Antibody Fv variants against a mycobacterial OmdA domain protein

The surface covered by this antibody Fv lay on an OmdA domain containing protein from Mycobacteriaceae. It consisted of a short loop, the helices on either side of it, and a neighboring helical patch from earlier in the chain. All structures and binding effects described here were computed, and none was measured.

Target sequence: MTEREVLDVRAPEHWEQWLEANHDTASDVWVRLFNKAAGDVPLGYGEAVEIALCFGWIDSLARGYDEVSRIQRFSPRTPKSAWSKSNVDRVTRLIESGRMRPQGLRHVDAAKAEGRWPPIQADGGTP

Starting Fv: VH: QVQLQESGPGLVKPSQTLSLTCSFSGFSASAYGVRVGWIRQPSGKGLEWLAYILSNDNKLYNPSLKSRLTISKDTSKNQVSLKITSVTAADTAVYFCARANGNRIVYWGQGTLVTVSS VL: DIQMTQSTSSLSASVGDRVTITCRASQRLGEYLAWYQQKPGKAVKLLIYYVFRLRSGVPSRFSGSGSGTDYTLTISSLQQEDFATYFCQQLKSTPTTFGQGTKLEIK

This is the structural model for those sequences.
């Protein structure tokens, strides 16, 4: 297999293990996430985003895959990666729970150094 | 508020099985990333990690002790237990329950002393 | 297994002193190192994780530094409540391992 791999993740632990091994060498990965039509949803989108944020990775493109799943692209944050309100809320909770990893924390450090933590939102709200 | 409380026998005779229980509150042992486990400290010595039980019931054991250790979880009682078989004087220590994420121990119990003596 | 060494087992200091406690790993850890405070009769406390990051509620007089295999915990102005035993822990691999501890005593 020489082409870009779709990662068939059936548990949060499998996603985390992949990131443990690959977060500092891989440029991206497409993760297969199952929808309600599959019955059980072993890894939800929000949970997948939380685990990625621990390693300084972020979601972007999504595409349909089949009738029961879609694929979601994840890649390392870049200087252009935006801080959405939902991701700030996720990271805040991840810091409080002790789940953040050094790579993820370095991106928060950069935002704090630039005066963007917490970010100011146009709608002014937090959940 | 997270709390962990160890319970153990105090005194155990050599060759017996040492049984420890950790009762905890303020978190779910089933929450993603959470580990509950045991660390011990022999008198005048450093800390030694013994075992973790993970949220998915997978178990990690210190290889140097693996043949004598059994960790288990009772989620209905919010308890984690450790058994150490065939104890000797070298197993005399303060035993700590711990809640961790990965290897980082975020919360410790106060510890319970177990003495192995005839 | 990664061995952790705290070469100083006991250190005497006075309130107000700047204190440095060292820890060395047998392998490179990067940022995967934590510091703990142990007092008799009390639960062990996590002070610093990932080398330099203070746990919420830990006073700012505590700081950590280091890289590669050599790490330090610094207390910038020692307070009465800081007399305790301090342990480092490598977070990198299983089995996770600890230094032998450095007991900080009143001079």
């Amino acid at each position: 297999m020489t082409e870009r791999e779709v990662l068939d993740v059936r548990a949060p632990e499998h996603w985390e293990q992949w990131l443990e091994a690959n977060h500092d060498t891989a440029s991206d990965v497409w993760v297969r996430l199952f929808n309600k039509a599959a019955g059980d949803v072993p890894l939800g989108y929000g949970e997948a985003v939380e685990i990625a944020l621990c390693f300084g990775w972020i979601d972007s493109l999504a595409r349909g895959y089949d009738e029961v799943s879609r694929i979601q692209r994840f890649s390392p944050r870049t200087p252009k990666s935006a801080w959405s309100k939902s991701n700030v809320d996720r990271v805040t909770r991840l810091i409080e729970s002790g789940r953040m990893r050094p790579q993820g924390l370095r991106h928060v450090d950069a935002a704090k150094a630039e005066g963007r933590w917490p970010p100011i939102q146009a709608d002014g709200g937090t959940p | 508020q997270v709390q962990l409380q160890e319970s153990g026998p105090g005194l155990v005779k050599p060759s017996q099985t040492l049984s420890l229980t950790c009762s905890f509150s303020g978190f779910s042992a089933s929450a993603y990333g959470v580990r509950v486990g045991w660390i011990r400290q022999p008198s005048g010595k450093g800390l030694e990690w013994l075992a973790y039980i993970l949220s998915n019931d997978n178990k990690l054991y210190n290889p140097s002790l693996k043949s004598r250790l059994t960790i288990s979880k009772d989620t209905s009682k919010n308890q984690v237990s450790l058994k150490i078989t065939s104890v000797t004087a070298a197993d005399t220590a303060v035993y700590f329950c711990a809640r961790a994420n990965g290897n980082r121990i975020v919360y410790w119990g106060q510890g319970t002393l177990v003495t192995v003596s005839s | 297994d990664i061995q952790m060494t705290q070469s100083t087992s006991s250190l005497s200091a006075s309130v107000g002193d700047r204190v440095t406690i060292t820890c060395r790993a047998s392998q490179r850890l990067g940022e995967y190192l934590a510091w703990y405070q142990q007092k008799p009769g009390k639960a062990v406390k996590l002070l610093i994780y990932y080398v330099f990051r203070l746990r919420s509620g830990v006073p700012s007089r505590f700081s950590g530094s280091g890289s590669g295999t050599d790490y330090t915990l610094t207390i910038s102005s020692l307070q009465q409540e800081d007399f305790a035993t301090y342990f480092c822990q490598q977070l990198k691999s299983t089995p996770t391992t600890f230094g032998q501890g450095t007991k900080l005593e009143i001079k």

Numbering runs sequentially along each chain and follows no antibody scheme. Antibody residues are marked VH or VL, and unmarked residues belong to the target.

At the start, VH Tyr32 lay against Pro12, Glu13, Glu16, Ile51 and Arg99, and VH Asn56 touched Glu13. VH Arg104 and VL Tyr50 hydrogen-bonded to the loop backbone, and the light chain covered the stretch from Arg101 to Asp109. Each round made one change to the working design, the best variant up to that point.

In round 1, the VH Asn101Thr variant's predicted affinity rose above that of the starting design. The asparagine, in CDR-H3, had only grazed Ser97, Gly98 and Arg99, whereas threonine settled against Gly98 and Arg99. Its compact, branched side chain probably fitted the loop better while remaining polar. The change was carried forward.

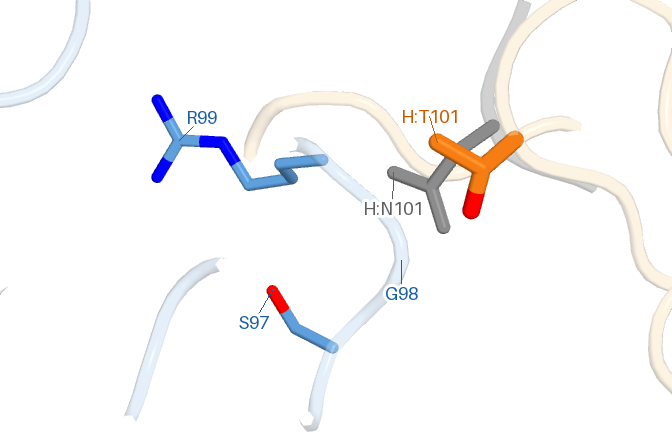
VH Asn101Thr beside Ser97, Gly98 and Arg99, with the old side chain in gray, the new one in orange and target residues in blue. Each close-up shows one of several predicted models, with close polar atoms joined by dashes; the text goes by what most predictions agree on, which may be fewer bonds.

In round 2, the modelled grip of the VL Arg53Trp variant loosened greatly. This CDR-L2 arginine had rested on Leu105 and formed a salt bridge with Asp109. Tryptophan is bulky, rigid and unable to supply that charge pairing, which may explain the loss, although the variant could not be placed reliably on the target. Arginine stayed.

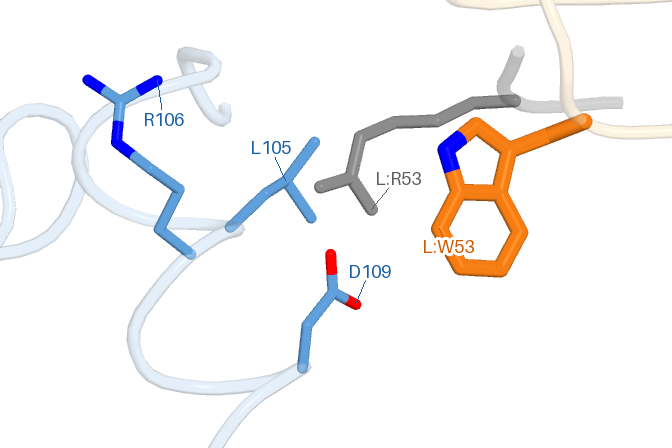
VL Arg53Trp with Leu105, Arg106 and Asp109.

With VL Tyr49Arg in round 3, affinity was predicted to decrease sharply. This framework tyrosine had made only glancing contact with Leu105, and the variant gave no dependable complex, so the contacts did not explain so large an effect. The ring may have supported the adjacent CDR-L2 residues. The change was dropped.

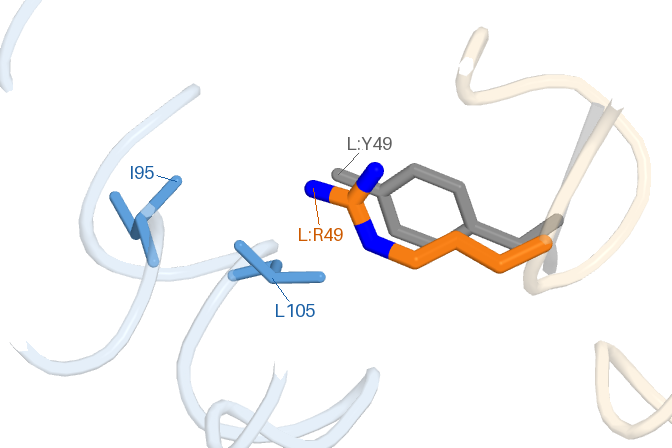
VL Tyr49Arg with Ile95 and Leu105.

For predicted binding, VH Arg104Ile in round 4 was essentially inconsequential. The CDR-H3 arginine had lain against Gly98 and hydrogen-bonded to its backbone, while isoleucine hardly reached it. The Fv shifted, gaining a hydrogen bond from VH Arg99 to the Ser97 backbone and a salt bridge from VL Arg55 to Glu96. These may have offset the loss. The working design was left as it was.

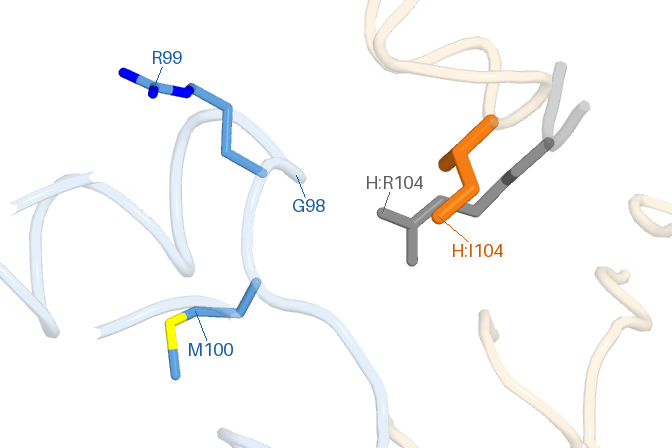
VH Arg104Ile with Gly98, Arg99 and Met100.

Taken on its own, VL Glu31Asp in round 5 appeared to strongly disfavor modelled binding. The CDR-L1 glutamate had touched Pro102 and paired with Arg106. Aspartate keeps the charge but is one methylene shorter, so reach probably mattered, though the variant's placement was too uncertain to confirm this. Glutamate was retained.

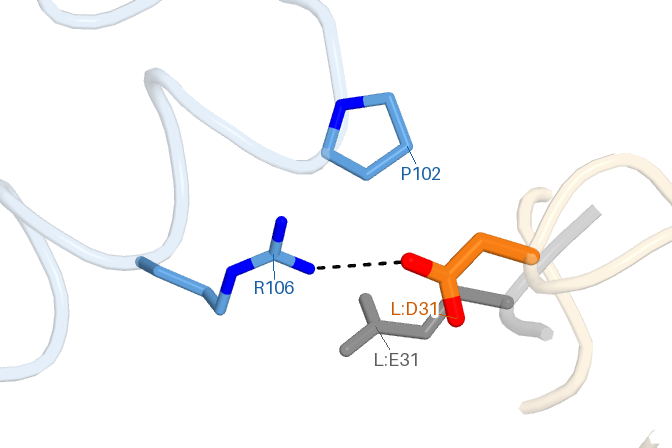
VL Glu31Asp with Pro102 and Arg106.

Relative to the working design, VL Tyr32Phe in round 6 weakened the predicted association. At this CDR-L1 position both rings sat against Pro102. The chemical difference was the missing hydroxyl, and the contacts did not reveal why it mattered. The change was not kept.

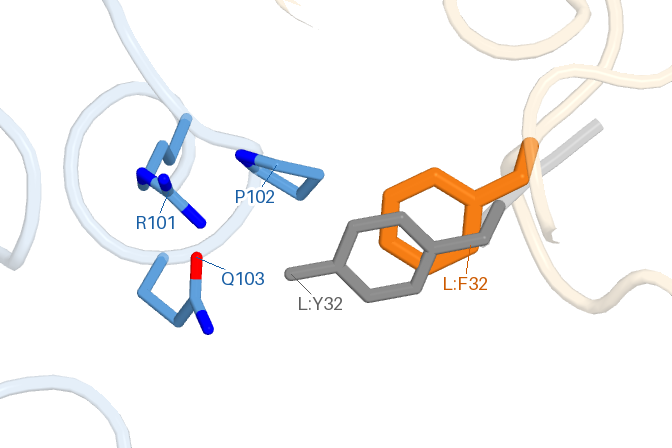
VL Tyr32Phe with Arg101, Pro102 and Gln103.

In round 7, the VH Val106Leu variant's computed affinity climbed above the working design's. Valine at this CDR-H3 position had no consistent contact with the target, but the longer leucine reached Gly98. Glycine leaves its backbone accessible, and leucine probably gained by covering it. The change joined VH Asn101Thr in the working design.

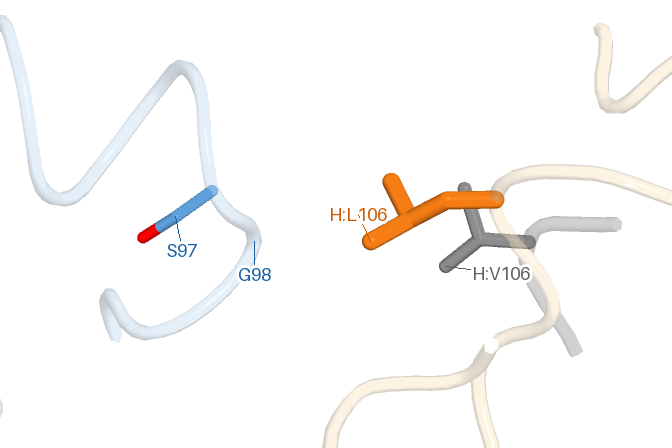
VH Val106Leu with Ser97 and Gly98.

In round 8, the predicted grip of the VH Thr101Asp variant slackened severely. In the working design, this threonine now hydrogen-bonded to the Ser97 backbone as well as lying against Gly98 and Arg99. No trustworthy arrangement emerged with aspartate. A carboxylate cannot donate a hydrogen bond and is costly to bury against backbone, either of which could account for the result. Threonine stayed.

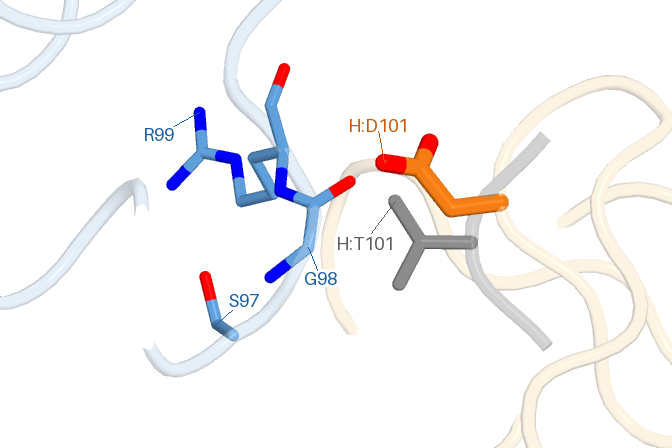
VH Thr101Asp with Ser97, Gly98 and Arg99.

With VH Arg104Met in round 9, affinity was predicted to increase. Methionine only brushed Gly98 and gave up arginine's hydrogen bond there, and the bond from VL Tyr50 to the Met100 backbone also disappeared. The contacts therefore did not explain the gain. Removing the charge was unlikely to be the whole reason, since isoleucine had made little difference, albeit before VH Val106Leu was present. A flexible, unbranched neutral chain may have suited CDR-H3 better. The change was carried forward.

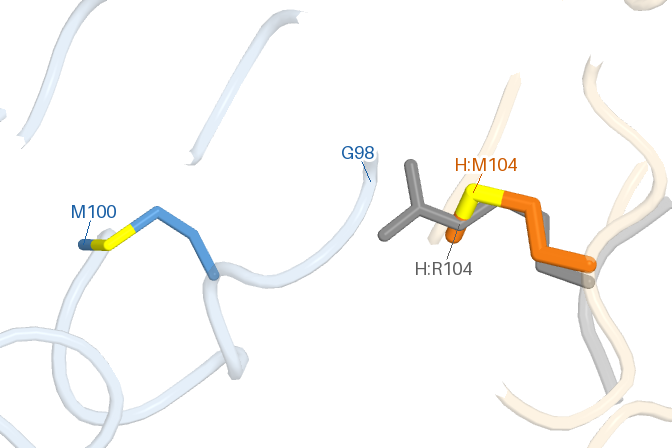
VH Arg104Met with Gly98 and Met100.

For modelled binding, VH Tyr32Asn in round 10 was very harmful. The CDR-H1 tyrosine had nestled among Pro12, Glu13, Glu16, Ile51 and Arg99 and hydrogen-bonded to Glu16. Asparagine exchanged all of this for a hydrogen bond to Glu47, apparently a poor substitute for the broad contact of the ring. The change was discarded.

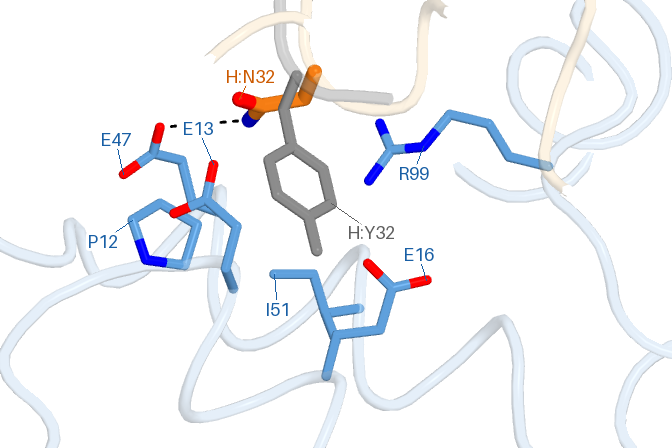
VH Tyr32Asn with Pro12, Glu13, Glu16, Glu47, Ile51 and Arg99.

Tried on the updated working design in round 11, VL Arg53Trp again appeared to strongly disfavor predicted binding. Arginine had still been contacting Leu105 and pairing with Asp109, and with tryptophan the binding mode was once more unresolved. The intervening CDR-H3 changes had evidently not made this arginine dispensable, and it was kept.

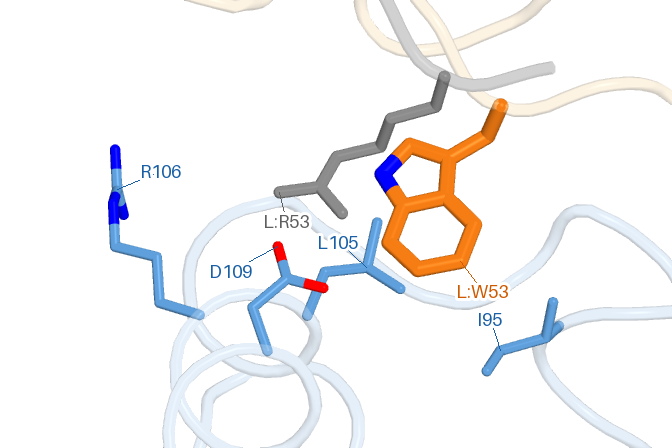
VL Arg53Trp with Ile95, Leu105, Arg106 and Asp109.

Relative to the working design, VH Tyr32Val in round 12 greatly weakened the computed association. Valine kept contact with Pro12 and Arg99 and added Glu47, but lost Glu13, Glu16 and Ile51, along with the hydrogen bond. A small nonpolar side chain seemed unable to span this partly polar site. Tyrosine remained.

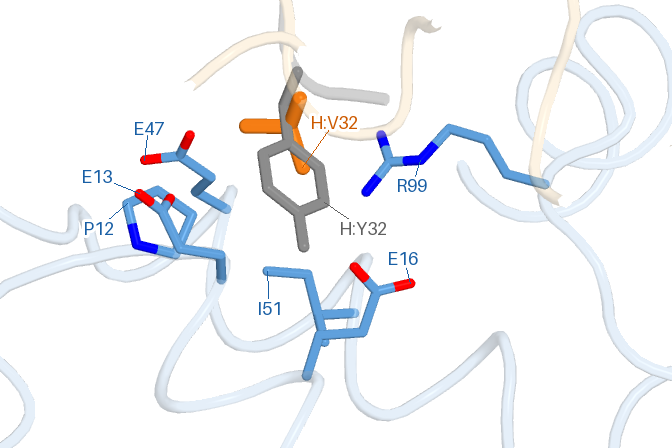
VH Tyr32Val with Pro12, Glu13, Glu16, Glu47, Ile51 and Arg99.

In round 13, the VH Tyr32Asp variant's predicted affinity sank far below the working design's. Aspartate lost the tyrosine's contacts and brought a negative charge close to Glu47 and Glu50. Repulsion probably contributed, but two neutral replacements had also fared badly, so loss of the large phenolic side chain was the likelier common cause. The change was dropped.

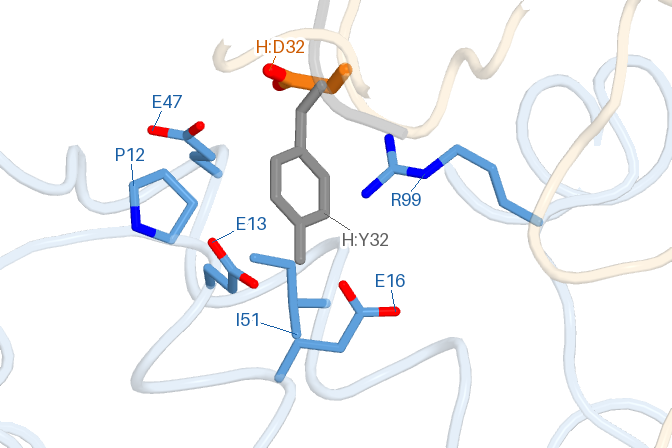
VH Tyr32Asp with Pro12, Glu13, Glu16, Glu47, Ile51 and Arg99.

In round 14, the modelled grip of the VL Tyr50Asp variant became much looser. Even without its backbone hydrogen bond, this CDR-L2 tyrosine had covered Arg101, Pro102 and Leu105. The variant could not be positioned with any certainty. A small charged group presumably could not replace a ring against proline and leucine, despite the nearby target arginine. Tyrosine was retained.

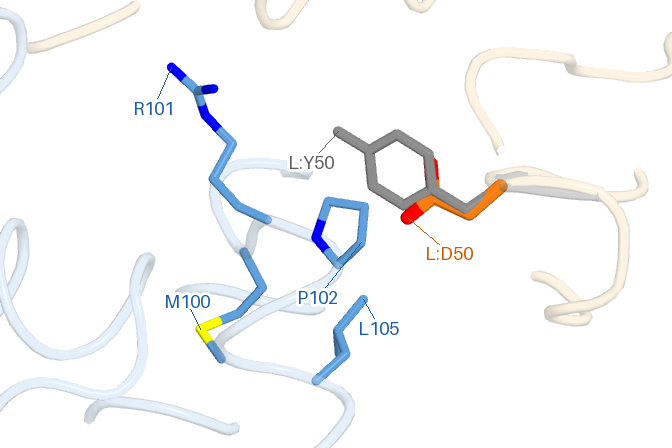
VL Tyr50Asp, laid onto the earlier design's pose, with Met100, Arg101, Pro102 and Leu105.

Taken on its own, VL Tyr32Ile in round 15 appeared roughly neutral for predicted binding. Isoleucine lost the ring's contact with Pro102 and made no lasting contact of its own. Meanwhile VH Arg99 gained a hydrogen bond to the Ser97 backbone and VH Met104 closed onto Gly98. VH Thr101 moved its backbone hydrogen bond from Ser97 to Gly98 and lost contact with target Arg99. This rearrangement may have compensated in a way not seen with phenylalanine. The change was not adopted.

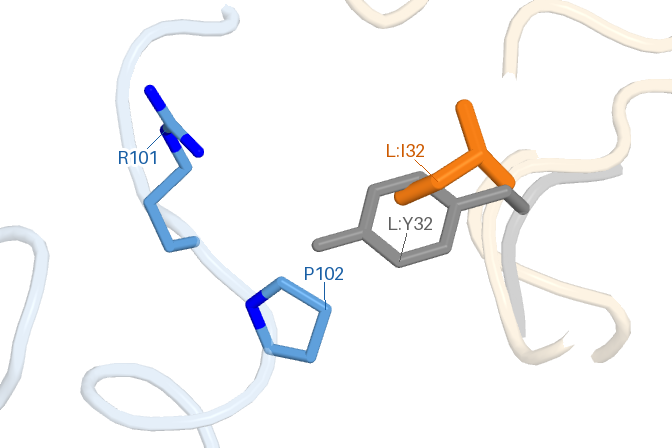
VL Tyr32Ile with Arg101 and Pro102.

The best design overall was VH Asn101Thr+Arg104Met+Val106Leu, with all three changes in CDR-H3 and VL unaltered. It was predicted to bind far better than the start, and its interface was modelled with confidence.

Final Fv: VH: QVQLQESGPGLVKPSQTLSLTCSFSGFSASAYGVRVGWIRQPSGKGLEWLAYILSNDNKLYNPSLKSRLTISKDTSKNQVSLKITSVTAADTAVYFCARATGNMILYWGQGTLVTVSS VL: DIQMTQSTSSLSASVGDRVTITCRASQRLGEYLAWYQQKPGKAVKLLIYYVFRLRSGVPSRFSGSGSGTDYTLTISSLQQEDFATYFCQQLKSTPTTFGQGTKLEIK

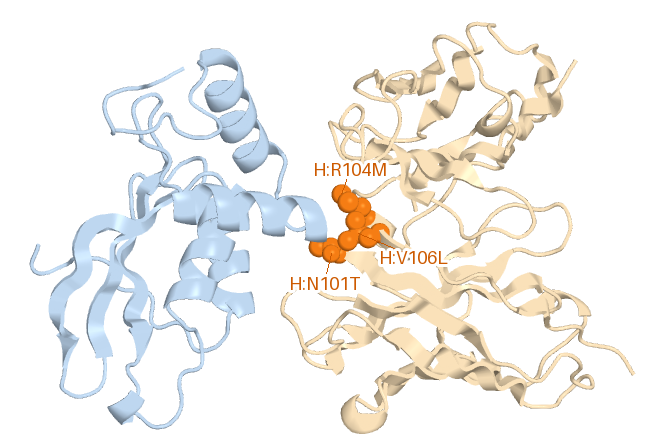
The whole final complex, with the target in pale blue, the Fv in pale orange and the side chains of VH Asn101Thr+Arg104Met+Val106Leu as orange spheres.

On this target, the predictions favored two tyrosine anchors: VH Tyr32 among Pro12, Glu13, Glu16, Ile51 and Arg99, and VL Tyr50 over Arg101, Pro102 and Leu105. They also favored long, complementary charged side chains, with VL Glu31 facing Arg106 and VL Arg53 facing Asp109. Along Ser97 to Arg99, they preferred a small hydrogen-bond donor, threonine, at VH 101, and leucine's nonpolar reach at VH 106. Methionine was preferred at VH 104 despite little direct contact. VH Asn56 hydrogen-bonded to Glu13 in the final model but was never varied.

The predictions argued against small replacements for either anchor, aspartate at VH 101, a shorter acid at VL 31, tryptophan at VL 53 and arginine at framework position VL 49. At VL 32, tyrosine and isoleucine fared about equally and phenylalanine fared worse, so close chemical resemblance was no guarantee that predicted binding would be preserved.